The starting design was an 89-residue minibinder that laid a five-stranded sheet against its target, hydroxyquinol 1,2-dioxygenase.

Target: MQQTYLASLDNYRKGSIEIIKGQAGHYAMSNVFEVASHAAPYEKVVVGKNLKYVIETLRAEGVSPWFSASHDEFAVAIDGEIDVHFIKPSDGPLVGEETEGSVILEGEPSGQKMGFVRLRRGHQALLPAGAAYRFEARKTGVLLVQTIAGAASVEKWAQICIQ

Starting binder: MIPISKLKLKDLEGARITHSESLWMRNPNSDIDALMESQNFEKDGQEYLALRFYQYERKNGELKLIERQVFLFDFNNKEAKALARSDED

In silico complex, binder last:
């Protein structure tokens, strides 16, 4: 099915969005780099969706806020060199058990620093349930995060996909 | 060189895999498990990345694939493509 031109969305190339199954809950976008380049640093912009499960693109630049989720997530670097730092919280859960998606924390949580993993193109990191994590770009790049859609997930395209 | 708009997984046949990695993700609030497979390729001096996202429904101790999403990345031109199922051949 040929995609409709999306003139209302700045800086997209035509044909960059594939609507899967004709539903707003199922889509994938080809223009991952363009989306990341125009988003704020570490803004989690949805570029793939299958109902609740999303793939978010993030421009990794500088140091991110601390995040946490009540469930596993994982990241993959597609560009740059990004350290993922972890804290195991000491004061109980940072995010409610039934909260979907990651939560942006107000600051560094109390807990045990668990080190970091360094990601380059194609490298993955598990973001374990209940951990706090923070990205630090040693080289500006792009990450994808697979997770459940939540308050931190930015869905700029869902309305267009129902058309 | 094949433009990203026409690139299919089969066009990378014979390419050298320079990195491959898989990771399972479990959600304790769901019967759906996710698998991510990443593969870096080099062909004719060009660099590519394929990311495959799989979702499996876990039922009675069995896993059934229910969704697959594939992204191809042409790092030389900073272009990406979400593959339609016909392009995965």
């Amino acid at each position: 099915m040929q995609q409709t031109y999306l003139a209302s969305l700045d800086n997209y190339r035509k044909g960059s969005i594939e609507i899967i199954k004709g539903q707003a809950g199922h889509y994938a976008m080809s223009n991952v780099f363009e989306v990341a380049s125009h988003a704020a640093p570490y803004e989690k912009v949805v570029v793939g969706k299958n109902l609740k499960y999303v793939i978010e693109t993030l421009r990794a630049e500088g140091v991110s806020p601390w995040f946490s989720a009540s469930h596993d997530e994982f990241a993959v670097a597609i560009d740059g060199e990004i350290d993922v730092h972890f804290i195991k919280p000491s004061d109980g859960p940072l995010v409610g058990e039934e909260t979907e998606g990651s939560v942006i924390l107000e600051g560094e949580p109390s807990g045990q620093k668990m080190g970091f993993v360094r990601l380059r193109r194609g490298h993955q990191a598990l973001l374990p349930a209940g951990a706090a994590y923070r990205f630090e770009a040693r080289k500006t790049g792009v990450l994808l995060v697979q997770t459940i859609a939540g308050a931190a997930s930015v869905e700029k395209w869902a309305q267009i996909c129902i058309q | 060189m094949i433009p990203i708009s026409k690139l299919k997984l089969k066009d990378l046949e014979g390419a050298r895999i320079t990195h491959s990695e898989s990771l399972w993700m479990r959600n304790p609030n769901s019967d759906i498990d996710a698998l991510m497979e990443s593969q870096n390729f080099e062909k004719d001096g060009q660099e590519y990345l394929a990311l495959r996202f799989y979702q499996y429904e876990r039922k009675n101790g069995e896993l059934k694939l229910i969704e697959r999403q594939v992204f191809l990345f042409d790092f030389n031109n900073k272009e990406a493509k979400a593959l339609a199922r016909s392009d995965e051949d």

The middle of the sheet covered a hydrophobic patch including target Val32, Ile55, Phe74, Val76 and Ile78, while polar side chains reached target Arg121 and Gln124. Binding was never measured; every structure and outcome here was computed. Residues not marked as the target's belong to the binder, and each variant was compared with the parent sequence, the best design up to that point.

## Variant 1

Met25Leu changed a loop residue resting on target Asp72, Glu73, Phe74 and Gln146, alongside the peripheral Glu37Pro, Lys81Glu and Ala84Leu. The variant ranked far lower. The binder shifted, moving Leu25 to target Tyr53, Thr147 and Ile148 and pulling strand 1 off target His123. Proline, lacking a backbone NH, may have disrupted strand 2.

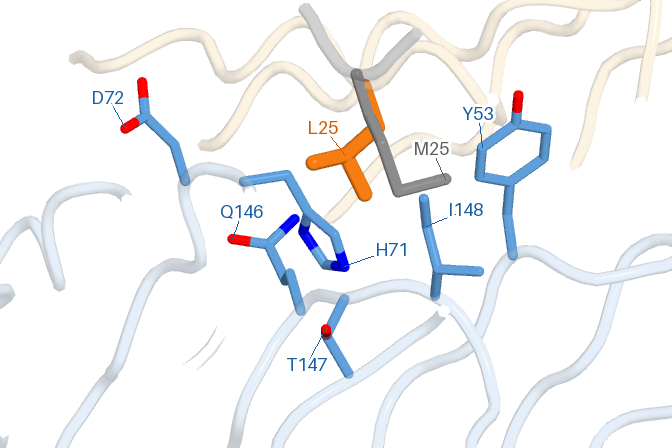
Met25Leu near target Tyr53, Asp72 and Ile148, with the old binder laid onto the new pose (old side chain gray, new orange, target blue). These views use one predicted model apiece and draw its polar contacts as dashes; the text counts only contacts that most of the models share.

## Variant 2

Leu49Glu and Ala82Gly replaced side chains lying against target Ile78 and Gly122, and target Ala28, respectively. The calculation strongly disfavored the pair. Glu49 lost target Ile78, and Gly82 kept only its backbone hydrogen bond to target Ser30. A carboxylate at the hydrophobic patch was probably costly.

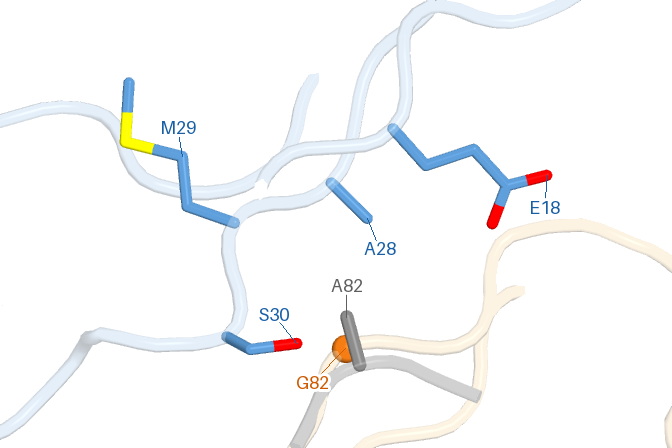
Ala82Gly beside target Ala28 and Ser30.

## Variant 3

Leu51Tyr and Ala80Arg came with the peripheral Asn27Phe and Lys81Thr. Leu51 had covered target Val76, and Ala80 target Val32 and Phe33. Predicted binding was far worse. No reliable pose emerged, so crowding by the larger, more polar side chains is only a guess.

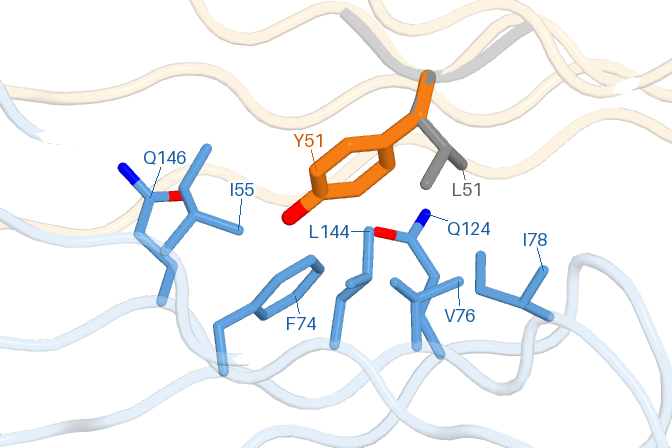
Leu51Tyr with target Phe74, Val76 and Ile78.

## Variant 4

Phe71Pro removed a strand 4 ring from target Val32 and Ile55, while Leu83Asn changed a loop residue outside the interface. This variant ranked lower. In a shifted pose, Pro71 met target Met29 instead, probably because the ring was gone and the strand distorted.

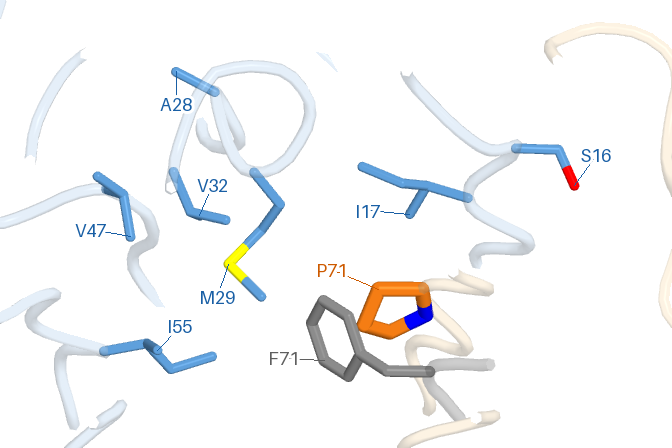
Phe71Pro among target Met29, Val32 and Ile55.

## Variant 5

Asn40Ile and Phe75Pro both bordered target Arg121, where Asn40 hydrogen-bonded to the backbone and Phe75 lay alongside. The pair was disfavored by the calculation. Both replacements merely grazed that arginine, and its salt bridge with Glu47 disappeared. New contacts nearby apparently did not compensate.

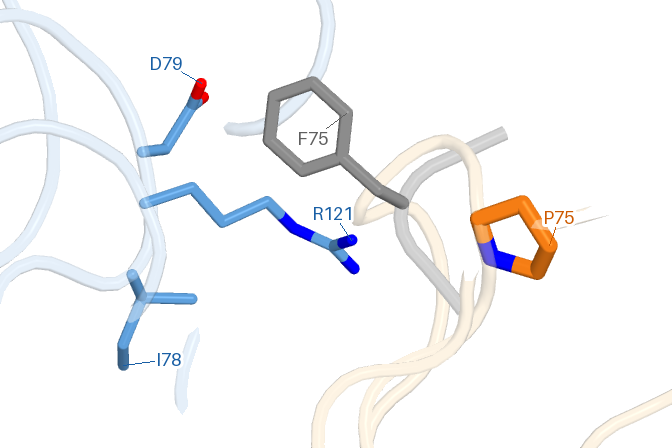
Phe75Pro near target Ile78, Asp79 and Arg121.

## Variant 6

Glu47Gln neutralized the salt-bridge partner of target Arg121, and Glu79Leu changed a residue brushing target Phe33. The ranking hardly moved, and the parent sequence stayed. Gln47 hydrogen-bonded to the arginine, suggesting that a neutral partner of equal length could serve.

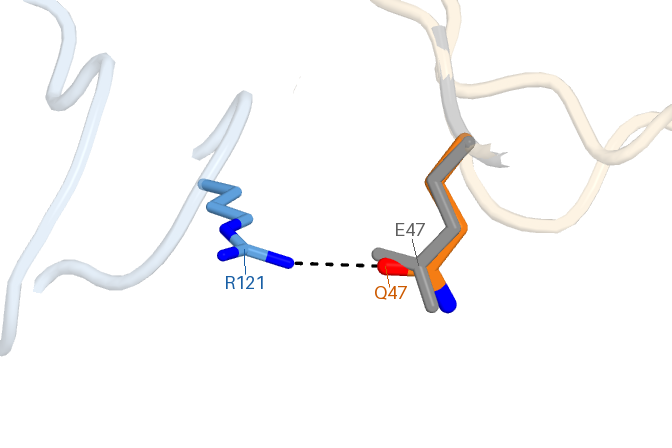
Glu47Gln facing target Arg121.

## Variant 7

Leu23Gln altered a strand 1 residue touching target Phe74, Gln124, Ala125 and Leu126, while Phe75Thr removed the ring beside target Arg121. This design ranked higher and became the parent sequence. Gln23 retained only target Leu126, but Thr75 touched target Asp79 and hydrogen-bonded to the backbone of target Ile78. A small hydroxyl side chain may suit this charged rim, though neither edit was tested alone.

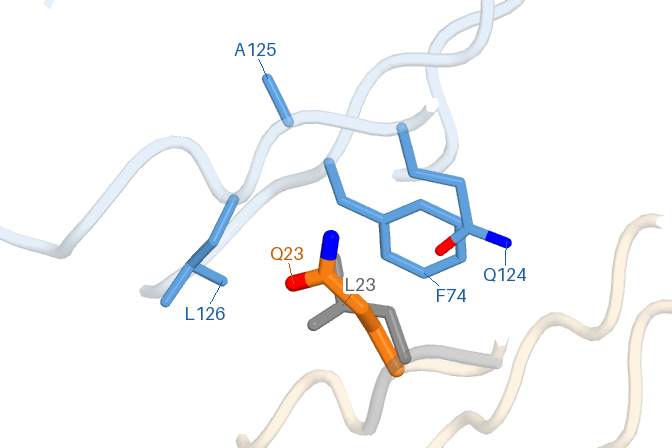
Leu23Gln beside target Phe74, Gln124 and Leu126.

## Variant 8

Phe73Gly stripped a ring from target Val32, Phe33 and Ile78, and Arg26Lys changed a loop residue skirting target Asp72. The variant was predicted to bind worse. Lys26 gained backbone hydrogen bonding to that aspartate, but Gly73 made no lasting contact, probably leaving hydrophobic surface uncovered.

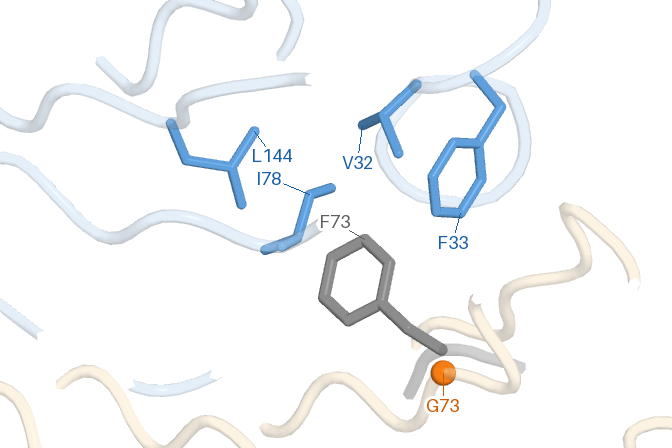
Phe73Gly opposite target Val32, Phe33 and Ile78.

## Variant 9

Glu47Asp shortened the partner of target Arg121, and Asp74Glu lengthened a residue just reaching target Phe33. Although both preserved charge, the design ranked far lower. Neither new residue held the target, and the binder shifted. Given the tolerated glutamine, reach may matter more than charge at position 47.

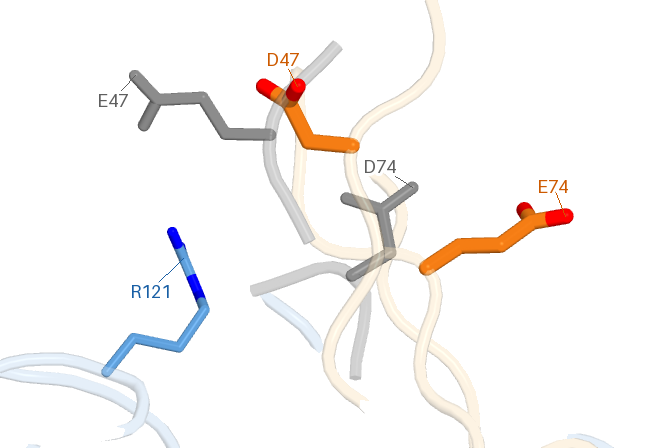
Glu47Asp and Asp74Glu with target Arg121.

## Variant 10

Ala34Ile enlarged a strand 2 residue close to target Gln146, while Leu49Ile reshaped one touching target Ile78, Arg121 and Gly122. The calculation disfavored this combination. Ile34 settled against target Tyr53 and Gln146, but Ile49 lost target Gly122, hinting that branching nearer the backbone fitted less well.

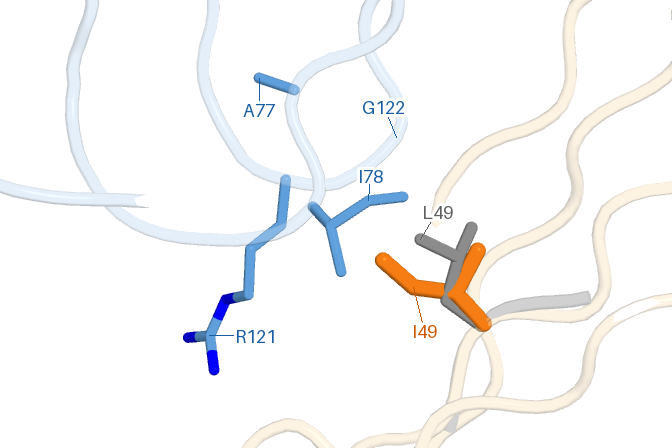
Leu49Ile near target Ile78, Arg121 and Gly122.

## Variant 11

Gln23Ile, Asn40Val and Glu67Gly changed the partners of target Leu126, Arg121 and Asn50, respectively, and Phe71Tyr modified the ring on target Val32 and Ile55. The result ranked lower. Ile23 packed more broadly and Tyr71 hydrogen-bonded to the backbone of target Val47. Losing the Asn40 hydrogen bond and the packing on target Asn50 and Ile55 may have outweighed those gains.

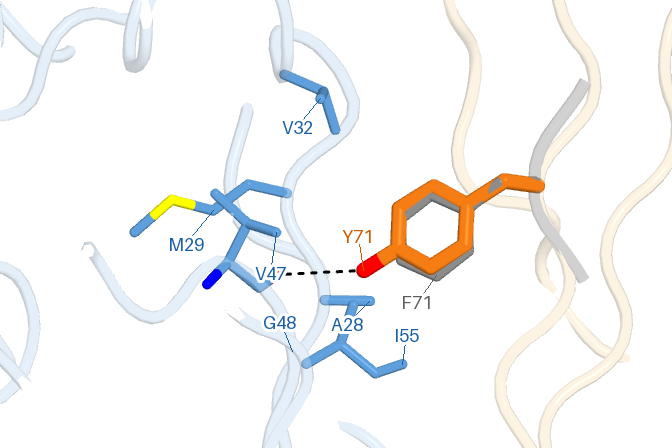
Phe71Tyr among target Val32, Val47 and Ile55.

## Variant 12

Leu49Tyr and Phe53Met both fell in strand 3, where Leu49 met target Ile78, Arg121 and Gly122, and Phe53 covered target Ile55 and Gln146. The design was predicted to bind far worse. It could not be placed with confidence, so contacts offered no explanation.

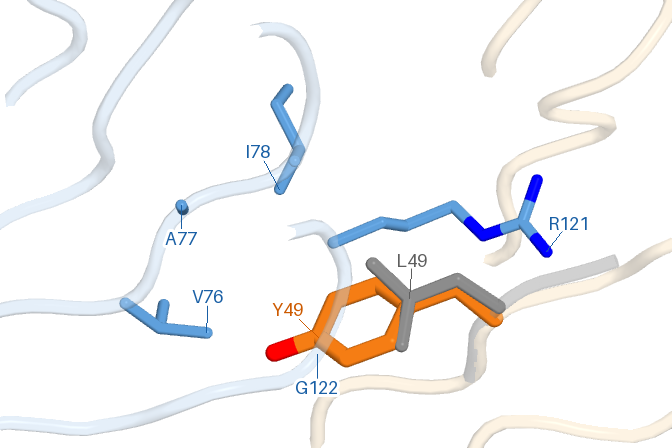
Leu49Tyr near target Ile78 and Gly122, with the variant laid onto the earlier design's pose.

## Variant 13

In strand 2, Leu35Gly removed a side chain with no stable target contact, and Met36Leu changed one lying on target Phe74, Val76 and Gln124. The calculation favored the pair, and both were carried forward. Leu36 kept those partners and showed the backbone hydrogen bond to target Gln124 seen in the starting design, while Gly35 grazed target Phe74 and Gln146. The less flexible leucine, or a closer approach by the strand, might explain the gain.

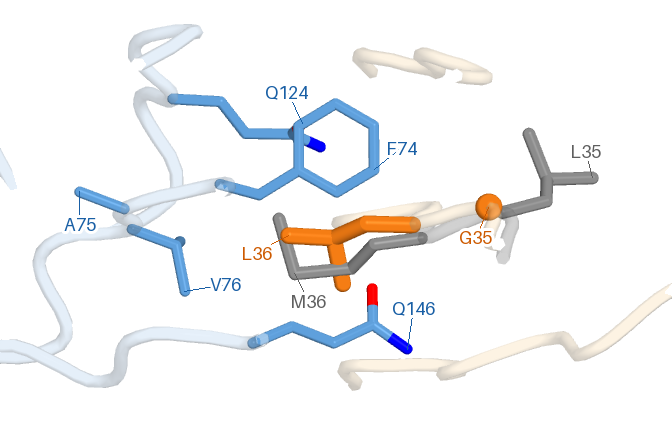
Met36Leu and Leu35Gly beside target Phe74, Val76 and Gln124.

## Variant 14

His19Ala removed a ring from target His123, and Asp33Trp enlarged a residue near target Tyr53. With them, Glu47Tyr and Leu49Tyr replaced neighbors of target Arg121. The ranking fell steeply. Of the new residues only Tyr49 held the target, without reaching target Ile78, and Glu21 lost its hydrogen bonds to target Gln124. The neighboring tyrosines may have been too bulky for this edge.

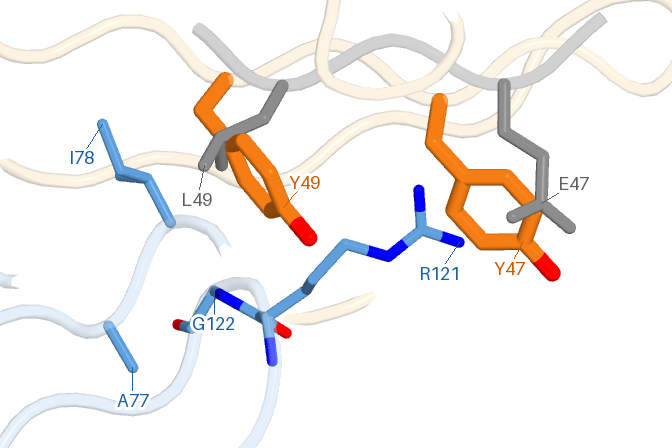
Leu49Tyr and Glu47Tyr near target Ile78, Arg121 and Gly122.

## Variant 15

Met25Gly, Arg26Lys and Asn29Lys reworked the loop after strand 1, and Ala34Pro changed a residue on target Tyr53. Met25 had touched target Tyr53 and Asp72 through Phe74, Arg26 had skirted target Asp72, and Asn29 had hydrogen-bonded to the backbone of target Glu97. The variant ranked higher and became the parent sequence.

Lys29 formed salt bridges with target Glu97 and Glu98, Lys26 paired backbones with target Asp72, and Pro34 nestled against target Tyr53, Phe74 and Gln146. Gly25 made little contact but perhaps let the loop settle. Charge complementarity plausibly helped, although no edit was isolated.

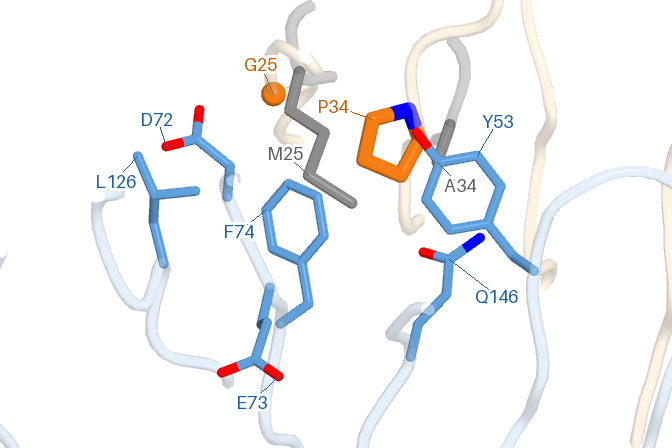
Met25Gly and Ala34Pro among target Tyr53, Asp72, Phe74 and Gln146.

## Variant 16

Asn40Ile again replaced the amide bonded to target Arg121, now with Ala82Phe beside target Ala28 and Ser30. Predicted binding worsened. Phe82 additionally reached target Glu18, but Ile40 could not make the hydrogen bond. That loss recurred whenever Asn40 was replaced, making it a likely contributor.

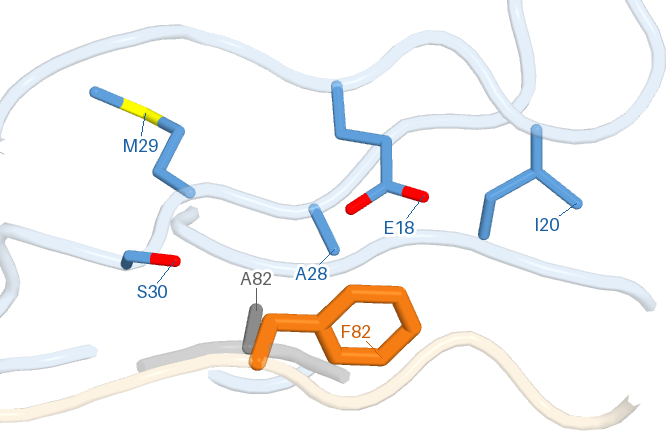
Ala82Phe near target Glu18, Ala28 and Ser30.

## Variant 17

Thr75His changed a residue by then hydrogen-bonded to target Arg121, and Lys78Arg one spanning target Phe33 and Asp79. The calculation showed no clear preference, so neither was kept. His75 still leaned on the target arginine, and Arg78 preserved the salt bridge to target Asp79, suggesting broadly equivalent chemistry.

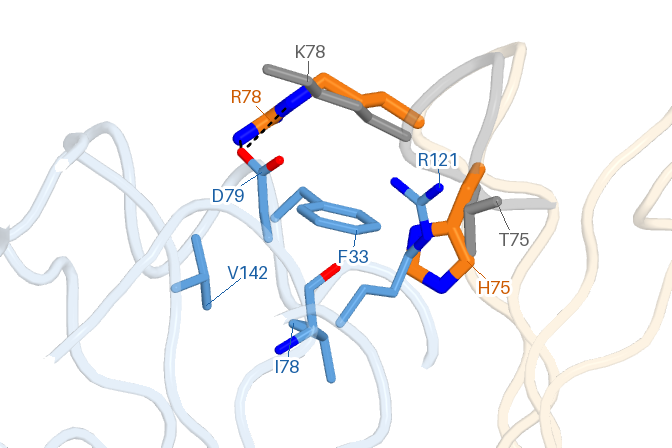
Lys78Arg and Thr75His beside target Phe33, Asp79 and Arg121.

## The final design and the target's preferences

The best design was variant 15, which ranked far higher than the start and had a confidently predicted interface. It carried Leu23Gln, Met25Gly, Arg26Lys, Asn29Lys, Ala34Pro, Leu35Gly, Met36Leu and Phe75Thr.

Final binder: MIPISKLKLKDLEGARITHSESQWGKNPKSDIDPGLESQNFEKDGQEYLALRFYQYERKNGELKLIERQVFLFDTNNKEAKALARSDED

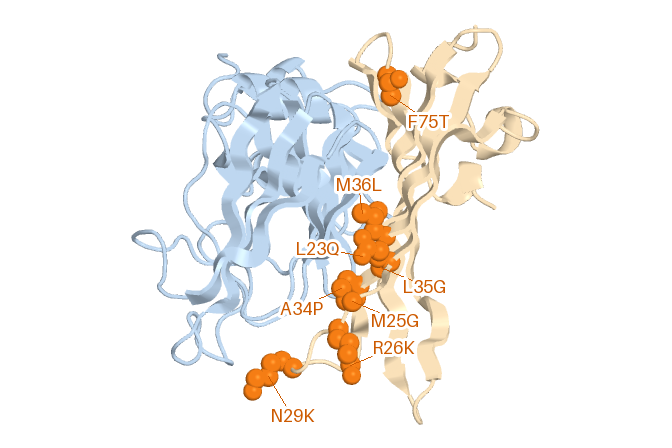
The final complex, with the target pale blue, the binder pale orange and side chains that differ from the start as orange spheres.

Because edits always came in groups, preferences at single positions remain inferences. The predictions favored a hydrophobic center: Leu36 and Leu51 over target Val76, Leu49 against target Ile78 and Gly122, Phe53 and Phe71 on target Ile55, and Phe73 on target Phe33 and Ile78.

Around that center, they favored polar partners with suitable reach: Glu21 and Gln23 for target Gln124, Asn40 and either glutamate or glutamine at 47 for target Arg121, threonine or histidine at 75, and a positive charge at 78 for target Asp79. The preferred loop combined Gly25 with a Lys29 facing target Glu97 and Glu98, followed by Pro34 against the target's aromatic rings.

The predictions argued against replacing Leu49 or Asn40, shortening Glu47, removing the rings at 71 or 73, and putting proline at 37 or 71. Extra hydrophobic contact elsewhere did not rescue variants that gave up these features.